Target sequence: MFAHNNVTLIGNLGGDRKIKTNEHTGEIVGLTLSLGVSKRIPDPNNEGQWIDGADWFQLFISSKNRSFEFLKKHALKGTMITVAGYLRRETWDSKTRKDENGNPMQDSRLDVAPTDIKILRFAKVQDNETPPVDPAEEETASDGQQHGDAGLPTQSPEEQNQADEHYSQNL

Starting binder sequence: SLSPAERAYYRRLREAVIRIIRRLLRDSPDLTRRERRFLLDALEDLQAGTLSPDYINNYAETVAPVIINLEEVERERRRRQQ

Predicted complex (target, then binder):
Amino acid sequence: MFAHNNVTLIGNLGGDRKIKTNEHTGEIVGLTLSLGVSKRIPDPNNEGQWIDGADWFQLFISSKNRSFEFLKKHALKGTMITVAGYLRRETWDSKTRKDENGNPMQDSRLDVAPTDIKILRFAKVQDNETPPVDPAEEETASDGQQHGDAGLPTQSPEEQNQADEHYSQNL
Amino acid sequence: SLSPAERAYYRRLREAVIRIIRRLLRDSPDLTRRERRFLLDALEDLQAGTLSPDYINNYAETVAPVIINLEEVERERRRRQQ
């Protein structure tokens, strides 16, 4: 039986990588990236015209990935990256929708699972941006129980850190 | 674990990347702030001599785009002067 599943993306990070920890042990399990891939979309205010937009992808990189420490240090807002990977379908029980017998219906999402990530270009950042804060804020690693909301990028990620402070940080 | 040949290869690669970074930092006024910070961080890490082969490869692979960008900036400057 033949099978093939491959994705290639090029885009820019919408924010600095976010460290993910196991909520019970506190151990780092990986990091996430928010990747914006440019596209043209119809202008909602002018029929027949097109404007620039983006598709947003959330990527998870395991702490066991060969590039994890490199990305932890260098994957900052605005960085252009290339991603090689594959599509993975995540499935879970709906919390609210039920079938005719009262059983939970299935929700699902397609995720891009990265196999290789490379930096292509660094962002140009203004000198007066706020310095990054230490990662005292931890995010719980999420494996299916609450994925339904976290995987839907509807806008660019919030700005949390700036690049021009990085010489003073050990990350 | 690494064979003797692999250890020698990564030692040579590390040393080569260090030399390239030093030259870029010395001779390339058109480096952006972010590129310069990246190169300074890379130099510090590579000089410490503690990086895994994968990490050394990541630095080598990321220095190449910096060089390509510098060449593009220089080519654009020459075109404008003609």
């Amino acid at each position: 039986m033949f099978a093939h599943n491959n994705v290639t993306l090029i885009g820019n990070l919408g924010g600095d990588r976010k460290i993910k920890t196991n909520e019970h042990t506190g151990e780092i399990v990986g990091l996430t990236l928010s990747l914006g891939v440019s596209k043209r979309i119809p202008d909602p205010n002018n029929e027949g015209q097109w404007i620039d937009g983006a598709d947003w992808f959330q990527l998870f990189i395991s702490s066991k990935n060969r590039s994890f420490e490199f990305l932890k240090k260098h994957a900052l807002k605005g960085t252009m990256i290339t991603v090689a990977g594959y599509l993975r379908r995540e499935t879970w029980d709906s919390k609210t929708r039920k079938d005719e017998n009262g059983n939970p219906m299935q929700d699902s999402r397609l995720d891009v699972a990265p196999t290789d990530i490379k930096i292509l270009r660094f962002a140009k950042v203004q000198d007066n941006e706020t310095p990054p804060v230490d990662p005292a804020e931890e995010e719980t690693a999420s494996d299916g129980q609450q994925h339904g909301d976290a995987g839907l990028p509807t806008q660019s990620p919030e700005e949390q850190n700036q690049a021009d402070e990085h010489y003073s940080q050990n990350l | 674990s690494l064979s003797p040949a692999e250890r020698a290869y990564y030692r040579r690669l590390r040393e080569a990347v260090i030399r390239i970074i030093r030259r870029l930092l010395r001779d390339s006024p058109d480096l952006t702030r972010r590129e310069r910070r990246f190169l300074l961080d890379a130099l510090e890490d590579l000089q410490a001599g503690t990086l895994s082969p994968d990490y050394i490869n990541n630095y080598a692979e990321t220095v190449a785009p910096v060089i390509i960008n510098l060449e593009e900036v220089e080519r654009e400057r020459r075109r404008r002067q003609q």

The target was a Yersinia protein of the single-strand binding protein family, and the binder was an 82-residue minibinder. The site comprised a target helix carrying E69, F70, K73 and H74, a strand running from K118 to R121, and loop residues including R66, S67, F122 and D127. All structures and binding outcomes described here were computed rather than measured.

The starting binder met this site with its second and third helices. Its F38, Y55, Y59 and T62 gathered around target F70, while its D45, E61 and R33 formed salt bridges with target K73, K118 and D127, respectively. This design served as the first lead.

## Mutant 1: T62->Y

Following T62->Y, the binder was predicted to bind far more weakly. On binder helix 3, T62 had nestled against target F70, I119 and F122, whereas the tyrosine mutant could not be placed reliably on the target. The space among these hydrophobic residues was probably too small for an aromatic ring.

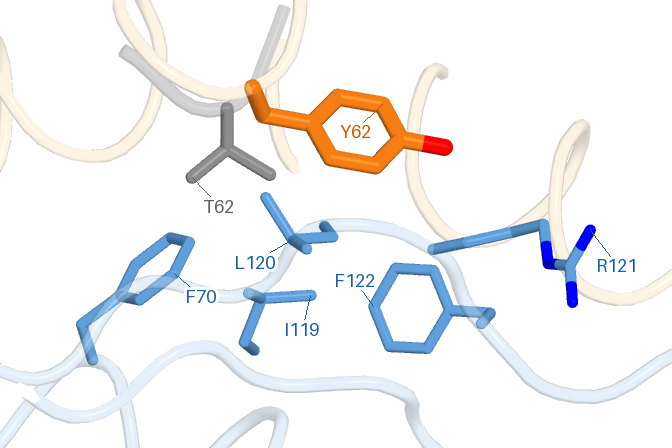
T62->Y beside target F70, I119 and F122, with the old side chain in gray, the new one in orange and target residues in blue. Throughout, dashed lines are the polar contacts of just the one model drawn; some don't hold up in repeat predictions, and the text doesn't count them.

## Mutant 2: R36->S/D41->Q

R36->S/D41->Q, when placed in the current lead, shifted predicted binding unfavorably. Both positions lay on binder helix 2, and position 36 made no lasting target contact with either side chain. D41 had rested against target K73, while Q41 reached H74 as well and the binder moved. The longer side chain may have disturbed the fit, although its effect could not be separated from the loss of R36.

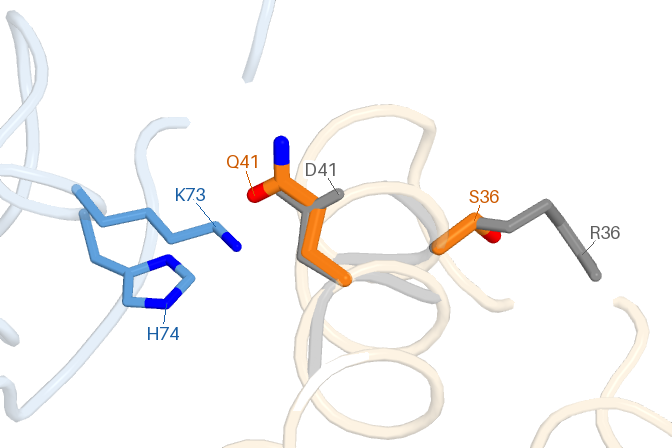
R36->S/D41->Q with target K73 and H74, the old binder superimposed on the new pose.

## Mutant 3: N58->M

After N58->M, the binder was expected to bind more loosely. N58, on binder helix 3, had hydrogen-bonded to target S67 and leaned on F70. With methionine, no dependable binding arrangement emerged. The position seemed to need a polar group for the serine hydroxyl, which methionine could not adequately supply.

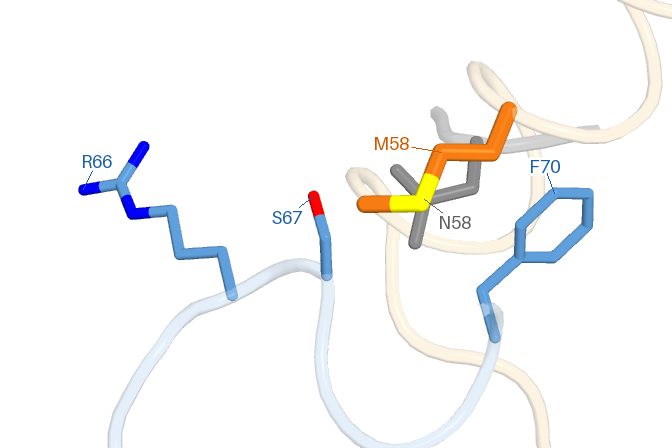
N58->M near target R66, S67 and F70.

## Mutant 4: R34->A/D41->S

With R34->A/D41->S, the binder bound more strongly in the prediction. On helix 2, A34 kept the contact that R34 had made with target F122, and S41 hydrogen-bonded to target K73, which D41 had only lain against. Elsewhere, binder E72 gained a salt bridge to target R121. These new polar contacts plausibly helped, but neither mutation could be credited alone. Both were carried forward.

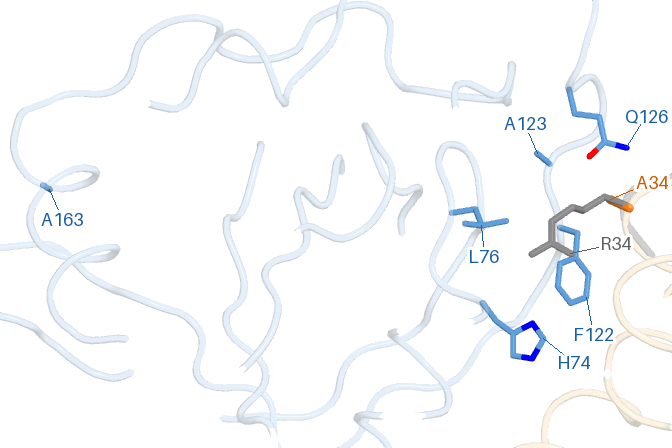
R34->A with nearby target residues, including H74, F122 and A123.

## Mutant 5: E61->S/V66->E

Introducing E61->S/V66->E into the current lead shifted modelled binding sharply for the worse. On binder helix 3, E61 had only grazed target K118, and V66 had brushed target F122. The mutant had no well-defined position on the target. Removing an acid near a lysine and adding one near a phenylalanine could each have been costly, but such light contacts did not reveal which mattered.

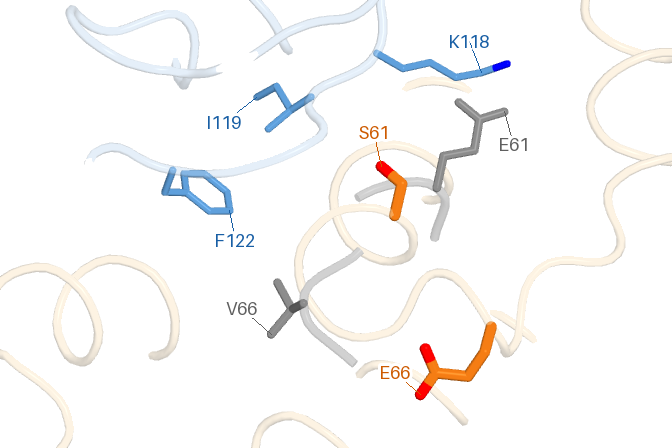
E61->S/V66->E overlaid on the earlier pose, with target K118, I119 and F122.

## Mutant 6: A34->V

After A34->V, much looser binding was predicted. Binder A34 had sat against target F122, and the valine mutant yielded no trustworthy complex. Size alone was an unlikely cause, since arginine had been accommodated here. Valine branches close to the backbone, which may have crowded the contact or destabilized helix 2.

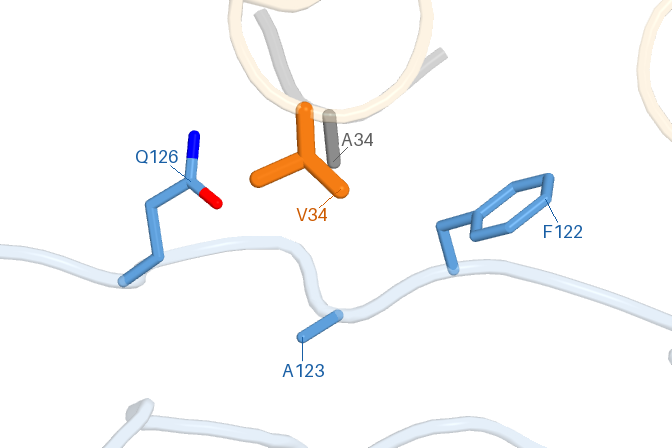
A34->V overlaid on the earlier pose, with target F122, A123 and Q126.

## Mutant 7: N69->E/E72->K

Following N69->E/E72->K, computed binding was far weaker. Both helix 3 residues had engaged target R121, N69 through a hydrogen bond and E72 through a salt bridge, and the mutant's placement became uncertain. A lysine at position 72 might have repelled the arginine, but the loss of the asparagine could equally have been responsible.

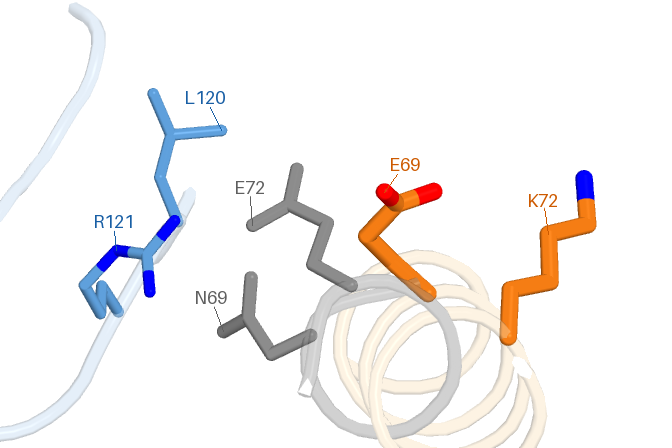
N69->E/E72->K overlaid on the earlier pose, with target L120 and R121.

## Mutant 8: N69->Y

N69->Y, made alone in the current lead, greatly reduced predicted binding. Binder N69 had hydrogen-bonded to target R121, whereas tyrosine left no reliably modelled interface. A compact amide apparently suited this spot beside the target strand better than a bulky ring, even one bearing a hydroxyl.

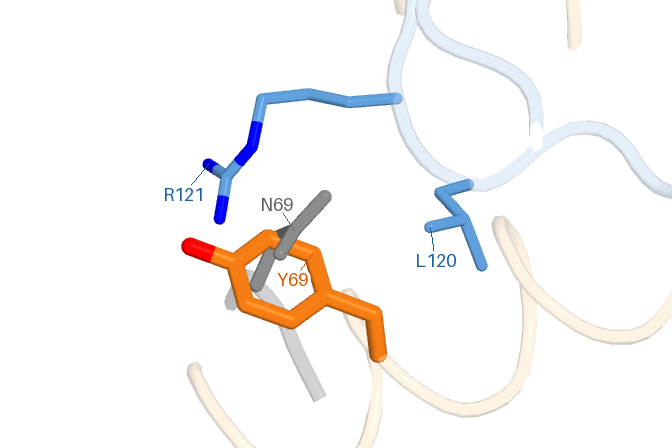
N69->Y overlaid on the earlier pose, next to target L120 and R121.

## Mutant 9: E61->K

After E61->K, the binder was expected to hold the target far more loosely. Although binder E61 had made only slight contact with target K118, reversing its charge left the complex unresolved. Repulsion between the two lysines was a reasonable explanation, as charges interact without close packing.

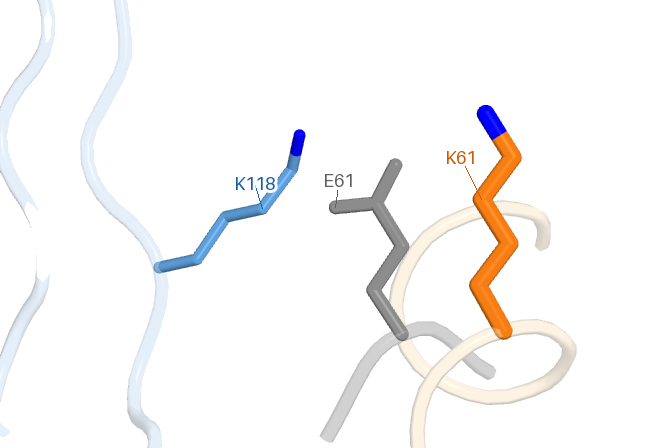
E61->K overlaid on the earlier pose, with target K118.

## Mutant 10: N58->D/P65->F

Following N58->D/P65->F, the binder was predicted to bind more strongly. Its pose shifted, but D58 preserved the hydrogen bond to target S67 and the contact with F70, and F65 took over from proline against target L120. Aspartate retained the shape of asparagine while adding negative charge near a basic surface. Phenylalanine offered the leucine a broader hydrophobic face and removed a proline from helix 3. Either mutation could have produced the gain, and both entered the current lead.

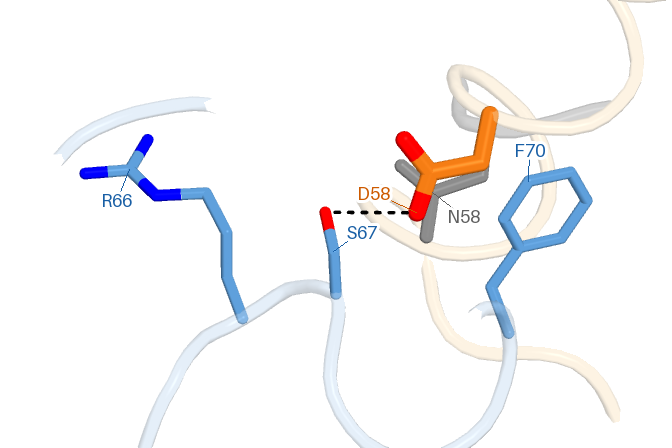
N58->D near target R66, S67 and F70.

## Mutant 11: A34->M/F38->R

Placed in the current lead, A34->M/F38->R caused a large unfavorable shift in computed binding. On binder helix 2, A34 had touched target F122, and F38 had lain among target F70, H74 and F122. No convincing bound arrangement remained. Putting a charge into this aromatic cluster was the likelier cause, although the methionine may have contributed.

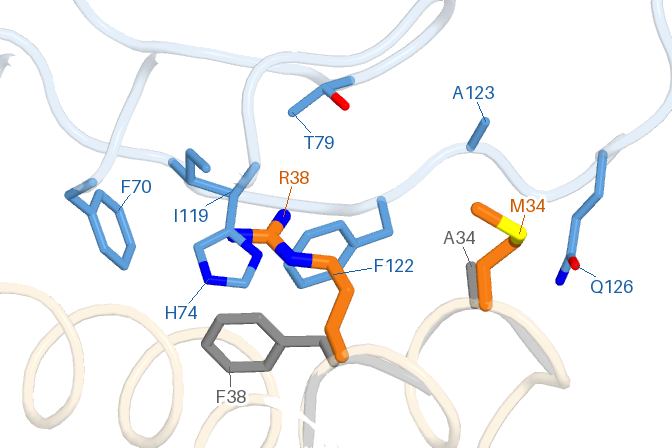
A34->M/F38->R overlaid on the earlier pose, with target residues including F70, H74 and F122.

## Mutant 12: T62->L

After T62->L, modelled binding was much looser. The contacts of binder T62 with target F70, I119 and F122 gave way to an ill-defined complex. Leucine, like tyrosine before it, was larger than threonine, suggesting that a close fit mattered more here than added hydrophobicity.

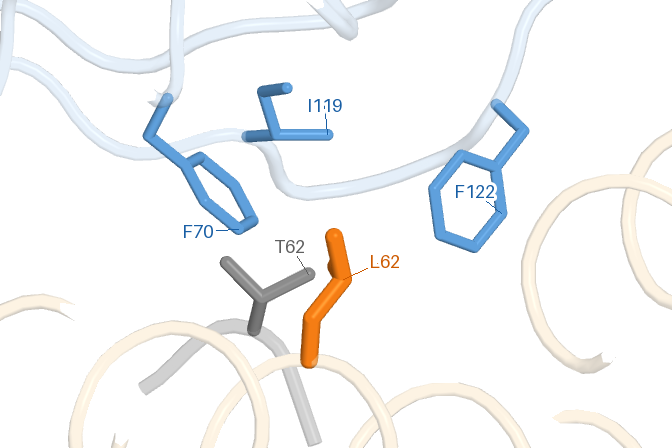
T62->L among target F70, I119 and F122.

## Mutant 13: S41->D/E61->Y

Following S41->D/E61->Y, the binder was predicted to bind about as strongly as before. Binder D41 touched target K73 without the serine's hydrogen bond, and Y61 lay against target K118 without the glutamate's salt bridge. As the pose adjusted, binder D58 formed its own salt bridge to K118, while T62 gained a hydrogen bond to the backbone of target I119 and lost contact with F70. Gains and losses appeared to cancel, and the current lead was kept.

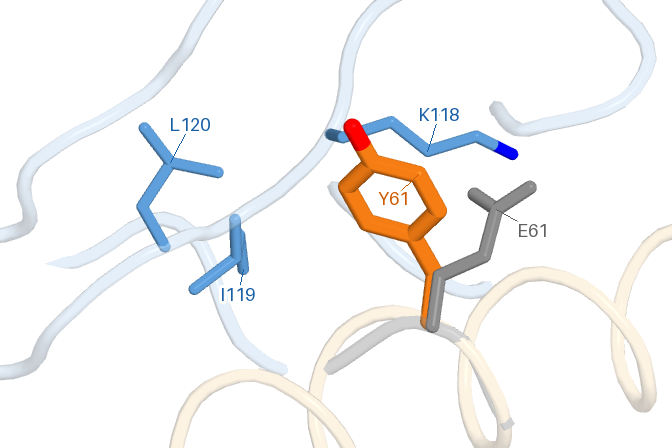
E61->Y with target K118, I119 and L120, the old binder superimposed on the new pose.

## Mutant 14: D45->Q/N69->W

D45->Q/N69->W, when added to the current lead, lowered predicted binding steeply. D45, on binder helix 2, had formed a salt bridge with target K73. Binder N69 had hydrogen-bonded to the backbone of target L120 and to R121, against which it also rested. The mutant could not be positioned with confidence. The result echoed that of the aromatic residue in N69->Y, but neutralizing D45 might also have been harmful.

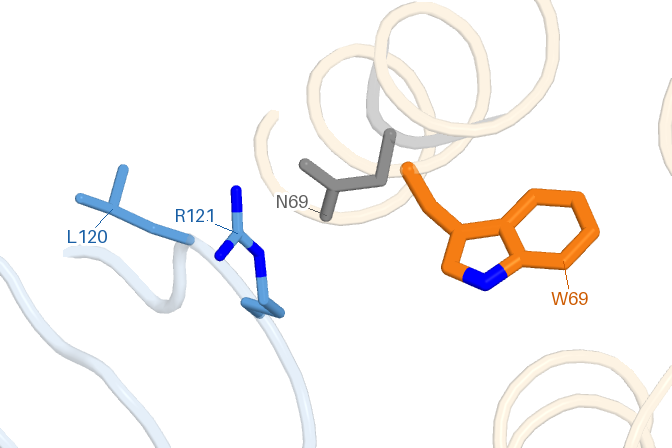
N69->W overlaid on the earlier pose, with target L120 and R121.

## Mutant 15: N57->D

After N57->D, the binder was expected to bind tighter. Neither side chain at this helix 3 position contacted the target consistently. The pose nevertheless changed, with binder T62 gaining a hydrogen bond to the backbone of target I119 and binder N69 no longer resting on target R121. Direct contacts at position 57 did not explain the gain, though longer-range attraction to the basic site was possible. The mutation was retained.

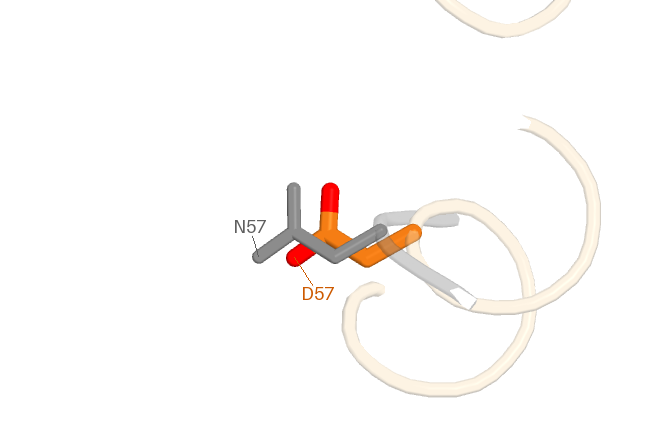
N57->D, with no target residue near enough to be drawn.

## The resulting design

The best design was mutant 15, which carried R34->A/D41->S/N57->D/N58->D/P65->F. It was predicted to bind far better than the starting binder, and its interface was modelled with confidence.

Final binder sequence: SLSPAERAYYRRLREAVIRIIRRLLRDSPDLTRAERRFLLSALEDLQAGTLSPDYIDDYAETVAFVIINLEEVERERRRRQQ

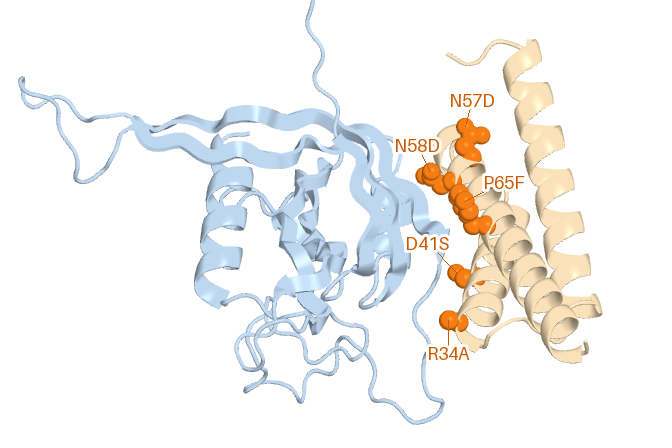
The whole final complex, with the target in pale blue, the binder in pale orange and side chains that differ from the start as orange spheres.

The predictions favored a binder that surrounded target F70 with the aromatic F38, Y55 and Y59, and kept the small T62 against target F70, I119 and F122. Binder F65 extended this hydrophobic surface to target L120. Around it, the favored designs used short hydrogen-bonding side chains: S41 for target K73, D58 for target S67 and, in the intermediate leads, N69 for target R121. Binder D45 and E61 paired with target K73 and K118, and binder R33 with target D127. An added acid at position 57 also helped, although positions 41 and 61 tolerated a joint change to aspartate and tyrosine.

On the binder, the predictions disfavored larger residues at 62, valine at 34, methionine at 58, lysine at 61 and aromatic bulk at 69. Charged residues at 38 and 66, and lysine at 72, also appeared best avoided, though each was tested only alongside another mutation.